How does a small helical protein grip a surface where greasy side chains sit among acidic and polar ones? It has to cover the nonpolar atoms without stranding a charge away from water or crowding its neighbors. Here an 82-residue minibinder faces that problem on a HicB-like antitoxin domain-containing protein.

Target sequence: MEIVSYPAIFTPKDNEIQVDFPDLPEAFTQGKTMDEAMDFAKLGLAITLNDKLGHFEDAPAVSSLETLKQQHPDQIIKMVTVDLEQY

Starting binder: SERRRKRGILKRKVFLKLSEVAENDPALKKYSKKQIVKLTVKLVIAFFDANPEFLGDEDPDEIVKIIKSNLTMAKVEELLNQ

Here is the predicted structure of the unmutated complex.
């Protein structure tokens, strides 16, 4: 089991929800519903971190959820958690 | 950056499409869903490492075709034994 968590900002745009990871811009994704956006966010996070591991890059520091909520008071910000062993 | 975002979205699209193709491939029927996911992650990463010039605007269906056309059972077993 290798559990990792990063905060992501979920922003409705047009007919979709955009998911931005402040610490991992490559993990950006979109989903049509909140559930799909979360599932795709987990996938984006897993692929991005596996890519960094394969290049011997350190995982970036995890931004504070509280600080991000202060910076984006009207947005949905959630921790996205994935078990890297599943990928 | 927008390029990193576009490439990330493209990787996800390729992963999802390739995973579906691999799950439905009779030659891969003996592998578990977890093994298919791991194989697919490795194939996507390797493809994009070999194609650093891609901007993320490419057609994910064409990329899946390329990956599948170059895939052998020897390569599948190699990647799953890593």
């Amino acid at each position: 089991m290798e559990i990792v968590s990063y905060p992501a900002i979920f922003t409705p745009k047009d007919n979709e929800i955009q998911v931005d990871f402040p610490d991992l811009p490559e993990a950006f994704t979109q989903g049509k519903t909140m559930d799909e956006a979360m599932d795709f966010a987990k996938l984006g996070l897993a692929i991005t971190l596996n890519d960094k591991l394969g290049h011997f890059e350190d995982a970036p520091a995890v931004s504070s959820l509280e600080t991000l909520k202060q910076q984006h008071p009207d947005q949905i910000i959630k921790m996205v958690t994935v078990d890297l062993e599943q990928y | 950056s927008e390029r990193r975002r576009k490439r990330g979205i493209l990787k996800r699209k390729v992963f999802l499409k390739l995973s579906e193709v691999a799950e439905n491939d009779p030659a891969l029927k003996k592998y578990s869903k977890k093994q298919i996911v791991k194989l697919t992650v490795k194939l996507v990463i390797a493809f994009f490492d070999a194609n650093p010039e891609f901007l993320g605007d490419e057609d994910p269906d064409e990329i899946v075709k390329i990956i599948k056309s170059n895939l052998t059972m020897a390569k599948v077993e190699e990647l799953l034994n890593q």

All structures and outcomes below are computed predictions that have not been verified by measurement. Each mutant carries one binder substitution and is compared with the template, meaning the best design so far.

## Mutant 1: V37->M

Q: V37, in the binder's second helix, rests against target Y87. Should V37->M be considered a gain-of-binding variant?

A: No, it is predicted to lose a great deal of binding. The mutant cannot be placed reliably on the target, so its contacts are unknown. Methionine may be too long for the space that valine fills.

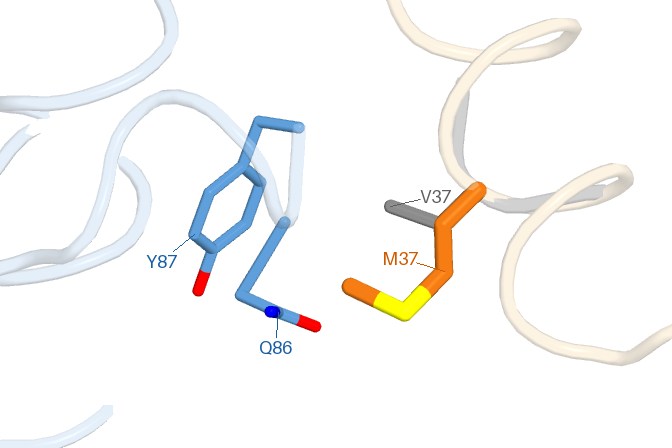
V37->M laid onto the template's pose, with the old side chain in gray, the new one in orange, and target Q86 and Y87 in blue. Each close-up shows one of several predicted models, with close polar atoms joined by dashes; the text goes by what most predictions agree on, which may be fewer bonds.

## Mutant 2: I45->Y

Q: Farther along that helix, I45 lies against target N50 and D51. How would I45->Y change the interaction with the target?

A: It would be expected to weaken it severely. No dependable binding arrangement emerges, perhaps because a rigid aromatic ring cannot fit where isoleucine does.

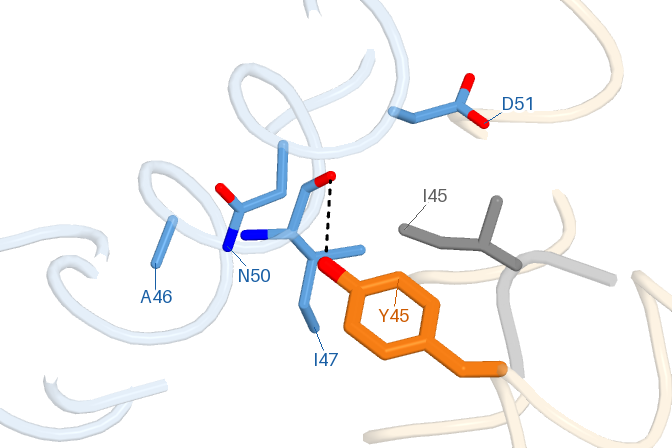
I45->Y with target A46, I47, N50 and D51.

## Mutant 3: R4->I

Q: R4, in the binder's first helix, leans on target E26. Suppose someone swaps in R4->I. Would that be an upgrade for binding?

A: Yes, a large predicted upgrade, and this becomes the template. I4 touches target P25 as well as E26. Elsewhere, binder I9 reaches target Q30, and binder R12 stops packing against target T29. The arginine at position 4 has no modelled salt bridge to the glutamate, so a compact nonpolar group against the proline ring probably makes better use of the spot.

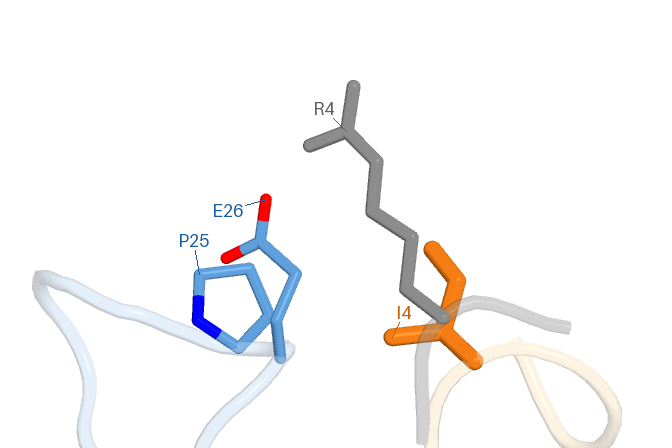
R4->I beside target P25 and E26.

## Mutant 4: I9->L

Q: In the first helix, binder I9 contacts target F28 and Q30. For binding, is I9->L an upgrade or a downgrade?

A: Neither; the prediction is a sideways move, and I9 stays. Leucine keeps those partners and adds target T29. Its similar size and greasiness likely let it do the same job.

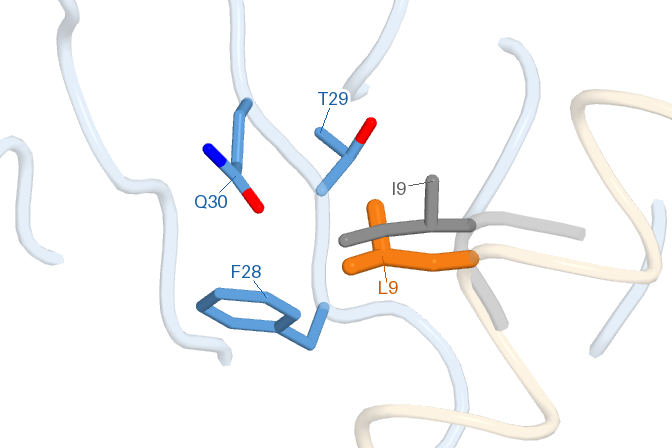
I9->L with target F28, T29 and Q30.

## Mutant 5: D49->Y

Q: Binder D49, in the second helix, hydrogen-bonds to target H55 and sits near target D51. Should D49->Y count as a gain-of-binding variant?

A: Yes, it is predicted to gain binding, and it becomes the template. Y49 lies against H55 in place of the hydrogen bond, while binder K11 loses its salt bridge to target D51. The benefit could come from the ring's packing or from ending the repulsion between neighboring aspartates; this mutant alone cannot say which.

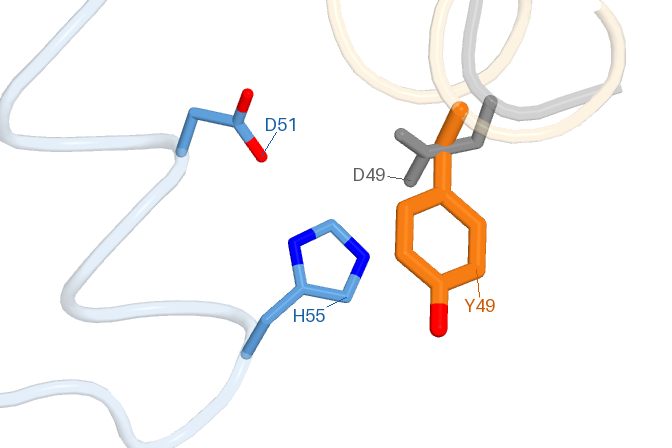
D49->Y near target D51 and H55.

## Mutant 6: R5->L

Q: Binder R5, in the first helix, forms a salt bridge with target D20 and rests on target F28. What would R5->L do to the interaction?

A: It would weaken it greatly, by prediction. L5 finds no lasting partner, and the binder sits differently on the target. Leucine cannot replace the charge pairing, which probably helps hold this helix in position.

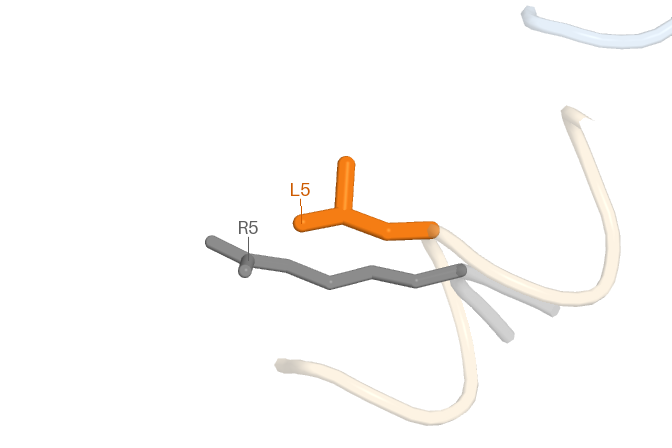
R5->L with the old binder laid onto the new pose and no target residue near enough to draw.

## Mutant 7: I9->Y

Q: Binder I9 still sits against target F28 and Q30. If someone swaps in I9->Y, is that an upgrade for binding?

A: No, a steep predicted downgrade. Y9 meets target T29 and Q30 but leaves F28, and the return of binder K11's salt bridge to target D51 does not compensate. Since leucine is tolerated, this position seems to suit a medium aliphatic side chain that stays on F28.

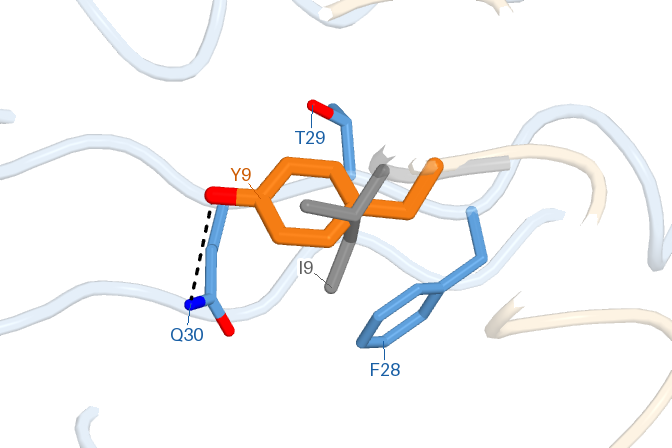
I9->Y with target F28, T29 and Q30.

## Mutant 8: K34->S

Q: Binder K34, in the second helix, touches target Q86. Is the K34->S variant an upgrade or a downgrade for binding?

A: Neither; predicted binding is about level, and the template keeps K34. Serine makes no consistent contact, and binder V41 slips off target N50. Both lost contacts appear to contribute little.

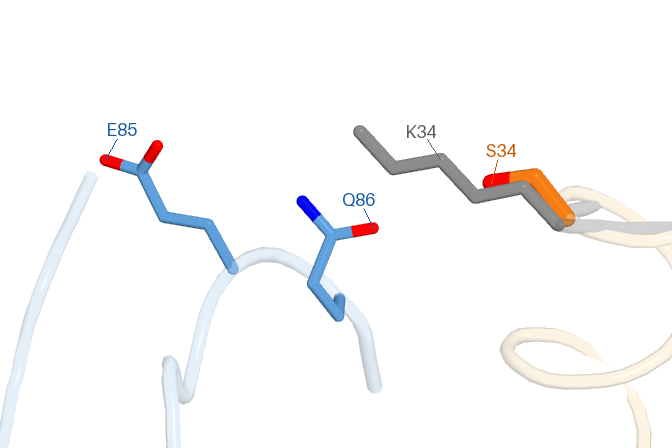
K34->S beside target E85 and Q86.

## Mutant 9: I45->T

Q: Back at binder I45, which covers target N50 and D51, should I45->T be considered a gain-of-binding variant?

A: No, it loses predicted binding. T45 holds on to D51 but not N50, although binder K11 again pairs with D51. Threonine is branched like isoleucine but smaller and more polar, so it probably buries less surface. Together with the tyrosine result, this suggests a need for a midsized nonpolar residue.

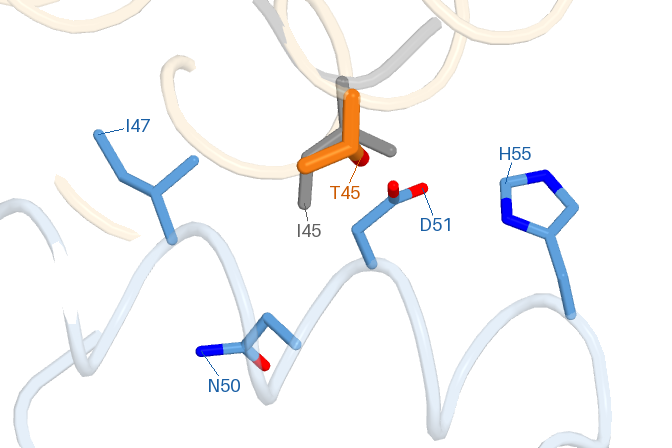
I45->T with target I47, N50, D51 and H55.

## Mutant 10: Y49->A

Q: The template's Y49 lays its ring against target H55. How would Y49->A change the interaction?

A: By prediction, it likely wouldn't, and Y49 remains. Alanine has no persistent contact with the target, yet does about as well. The earlier gain at this position therefore probably comes from removing the negative charge near target D51, with little owed to the ring.

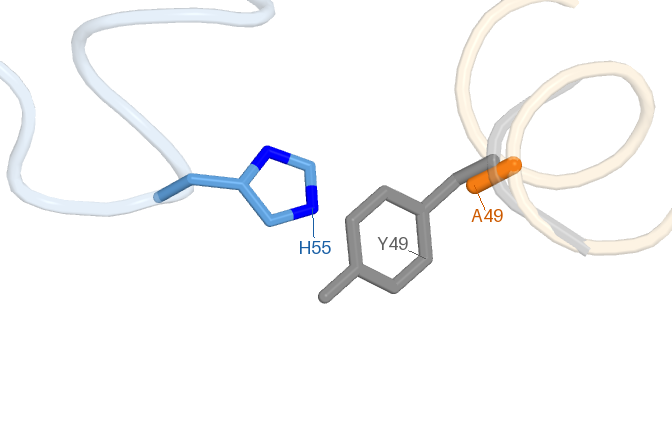
Y49->A beside target H55.

## Mutant 11: R12->Y

Q: Binder R12, in the first helix, hydrogen-bonds to target T29 and presses on target F40. Suppose R12->Y is swapped in. Would that upgrade binding?

A: No, it is a major computed downgrade. Y12 touches target T29, Q30 and F40 and hydrogen-bonds to the Q30 backbone. These contacts do not explain the loss, though a broad ring may fit awkwardly here.

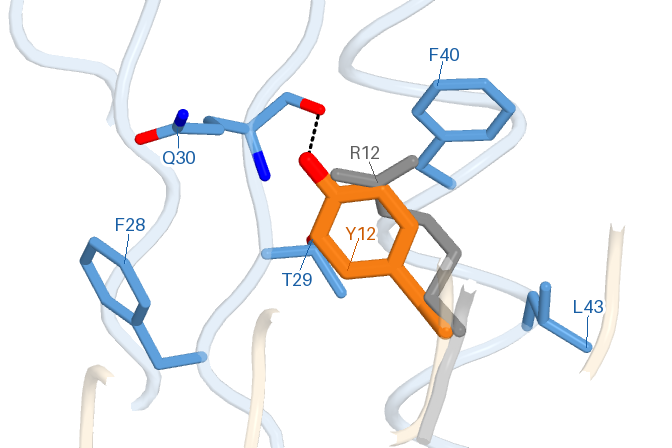
R12->Y among target F28, T29, Q30, F40 and L43.

## Mutant 12: G8->R

Q: Binder G8, in the first helix, only grazes target E26 and F28. For binding to the target, is G8->R an upgrade or a downgrade?

A: A large downgrade in predicted binding, with no trustworthy placement of the binder. Arginine might seem a good partner for E26, but glycine's lack of a side chain may be what lets the helix approach so closely.

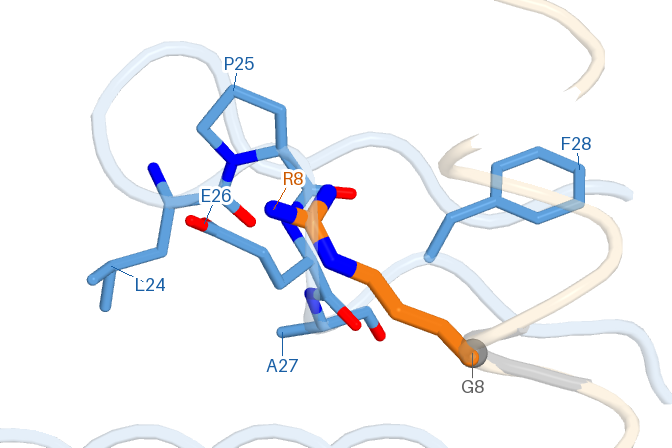
G8->R laid onto the template's pose, with target L24, P25, E26, A27 and F28.

## Mutant 13: K38->H

Q: From the second helix, binder K38 hydrogen-bonds to the backbone of target E85 and Y87 and lies along Y87. Is K38->H a gain-of-binding variant?

A: No, it is expected to lose binding. H38 preserves the packing and hydrogen bond at Y87 but gives up E85. Lysine's longer, flexible chain and charged tip probably serve this stretch of backbone better.

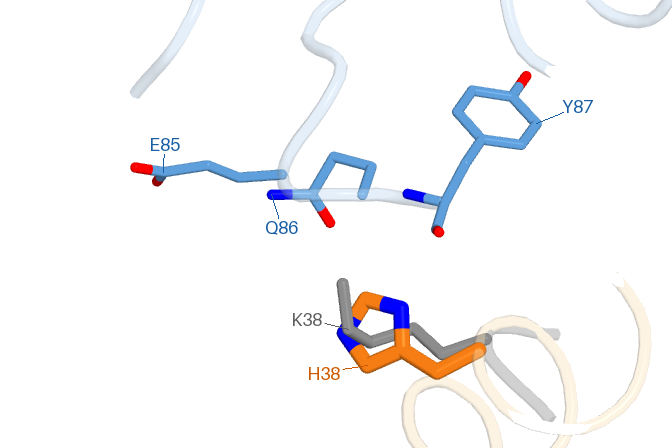
K38->H with target E85, Q86 and Y87.

## Mutant 14: V41->Y

Q: Binder V41, in the second helix, nestles against target N50 and Y87. How would V41->Y affect the interaction?

A: It is predicted to weaken it sharply. The binder shifts to another pose, in which Y41 hydrogen-bonds to the backbone of target A27 and F28 and touches target A27, G44 and I47. The ring likely cannot fit in valine's space, so these new contacts come at the cost of the original fit.

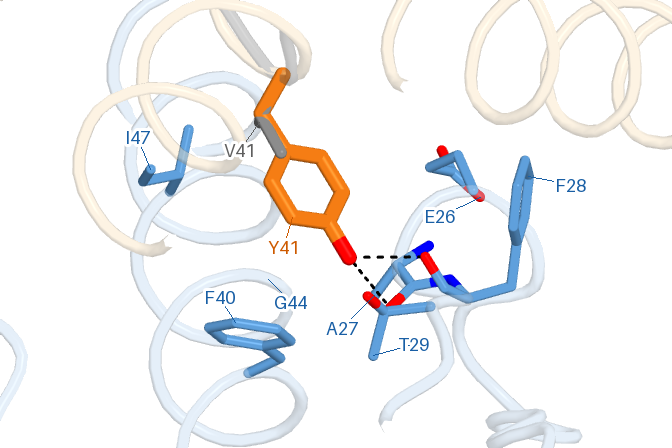
V41->Y with the old binder laid onto the new pose, showing target E26, A27, F28, T29, F40, G44 and I47.

## Mutant 15: R12->G

Q: Binder R12 still bonds to target T29 and contacts target F40. Would swapping in R12->G be an upgrade for binding?

A: No, a heavy predicted downgrade. G12 merely brushes target F40 and L43, though binder I9 picks up target T29. Glycine probably leaves the nonpolar patch poorly covered, and it may also loosen the helix.

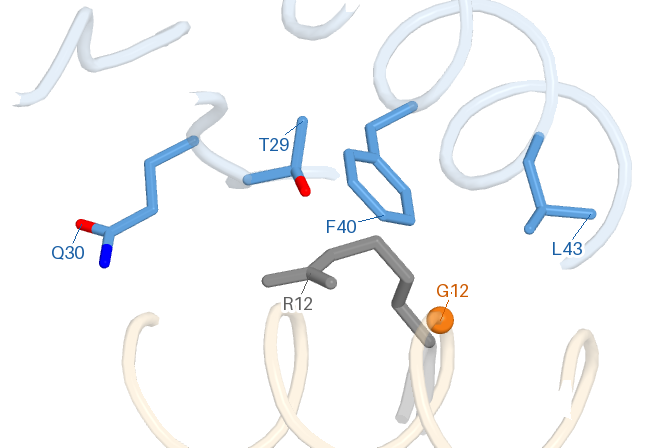
R12->G with target T29, Q30, F40 and L43.

## Mutant 16: R12->V

Q: Take the same binder arginine, with its contacts to target T29 and F40. Is R12->V an upgrade or a downgrade for binding?

A: A predicted upgrade, and it becomes the template. V12 gives up the hydrogen bond and settles against target F40 and L43, while binder I9 gains target T29. That extra I9 contact also appears with glycine, so valine's own fit is the likelier cause: enough hydrocarbon to cover the patch, without the bulk of tyrosine or the charge of arginine.

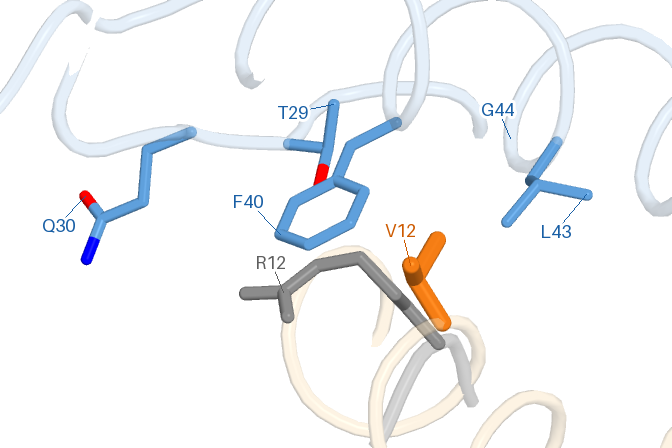
R12->V among target T29, Q30, F40, L43 and G44.

## Mutant 17: F54->V

Q: F54 lies in a binder loop and has no regular contact with the target. Should F54->V be considered a gain-of-binding variant?

A: No, the computed effect on binding is neutral, and F54 stays. Valine is likewise out of contact, so the interface presumably feels little difference.

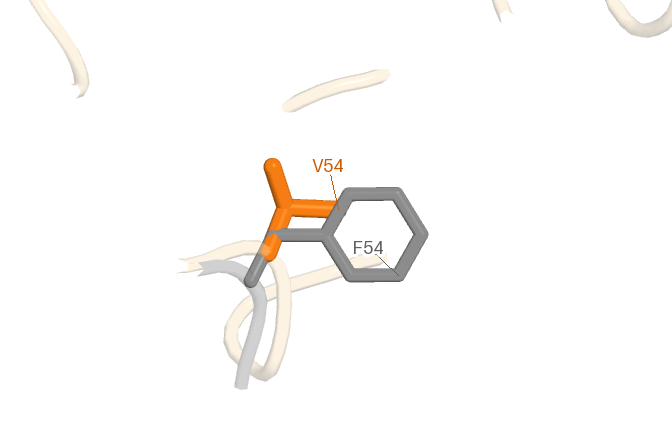
F54->V in a close-up of the binder alone.

## Mutant 18: I66->T

Q: I66, in the binder's third helix, has no stable partner on the target. How would I66->T change the interaction?

A: It is expected to leave it much the same, and I66 is retained. T66 does not engage the target either, which probably explains the tolerance. The binder's own folding stability is a separate question.

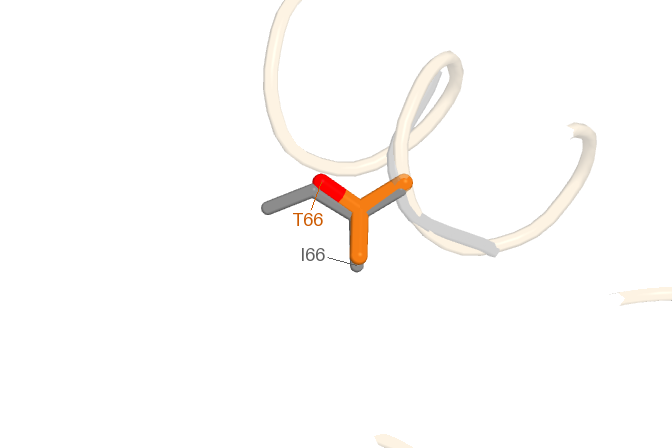
I66->T, with no target residue close enough to show.

## Mutant 19: Y49->S

Q: Binder Y49 rests on target H55. Suppose someone swaps in Y49->S. Would that be an upgrade for binding?

A: No, the prediction is more of a wash, so Y49 stays. Serine lets go of H55 at no evident cost. Tyrosine, alanine and serine all serve here, supporting the idea that what matters is the absence of aspartate's charge.

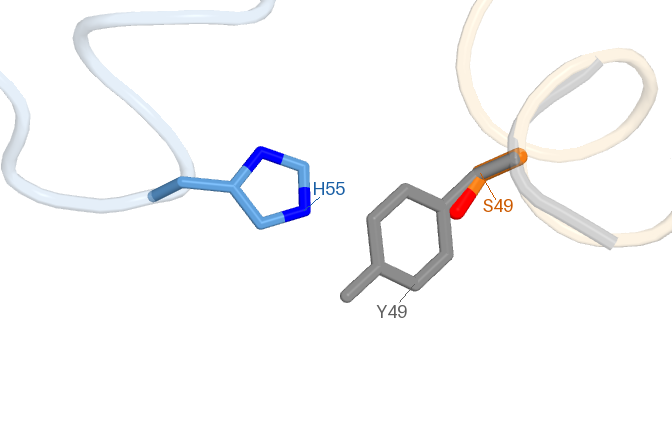
Y49->S next to target H55.

## What this target asks of a binder

The best design carries R4->I/R12->V/D49->Y. It is predicted to bind far better than the starting binder, and its interface is modelled with confidence.

Final binder: SERIRKRGILKVKVFLKLSEVAENDPALKKYSKKQIVKLTVKLVIAFFYANPEFLGDEDPDEIVKIIKSNLTMAKVEELLNQ

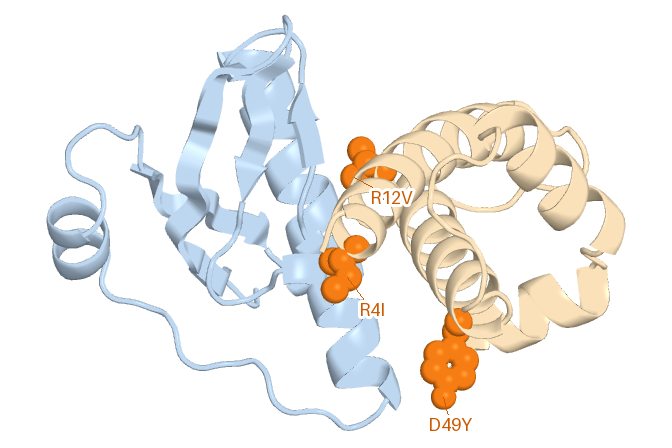
The whole final complex, with the target in pale blue, the binder in pale orange, and the side chains of R4->I/R12->V/D49->Y as orange spheres.

Along the binder's first helix, the predictions favor compact aliphatic side chains: isoleucine at 4 against target P25 and E26, isoleucine or leucine at 9 on target F28, and valine at 12 on target F40 and L43. Binder F15 and L16 extend this nonpolar face across target F40, L43 and I47, though neither is tested. The predictions also favor keeping binder R5 paired with target D20, and glycine over arginine at 8.

Along the second helix, they favor valines at 37 and 41 against target Y87, isoleucine at 45 over target N50 and D51, and lysine at 38 reaching the backbone of target E85. Position 49 does well with an uncharged residue, large or small, and positions 34, 54 and 66 tolerate the substitutions tried.

The predictions argue against tyrosine at binder positions 9, 12, 41 and 45, long side chains at 8 and 37, and shrinking 12 to glycine or 45 to threonine. They also disfavor an acid at 49, next to target D51. Overall, they favor snug nonpolar packing, with charged groups placed where the target offers a matching partner.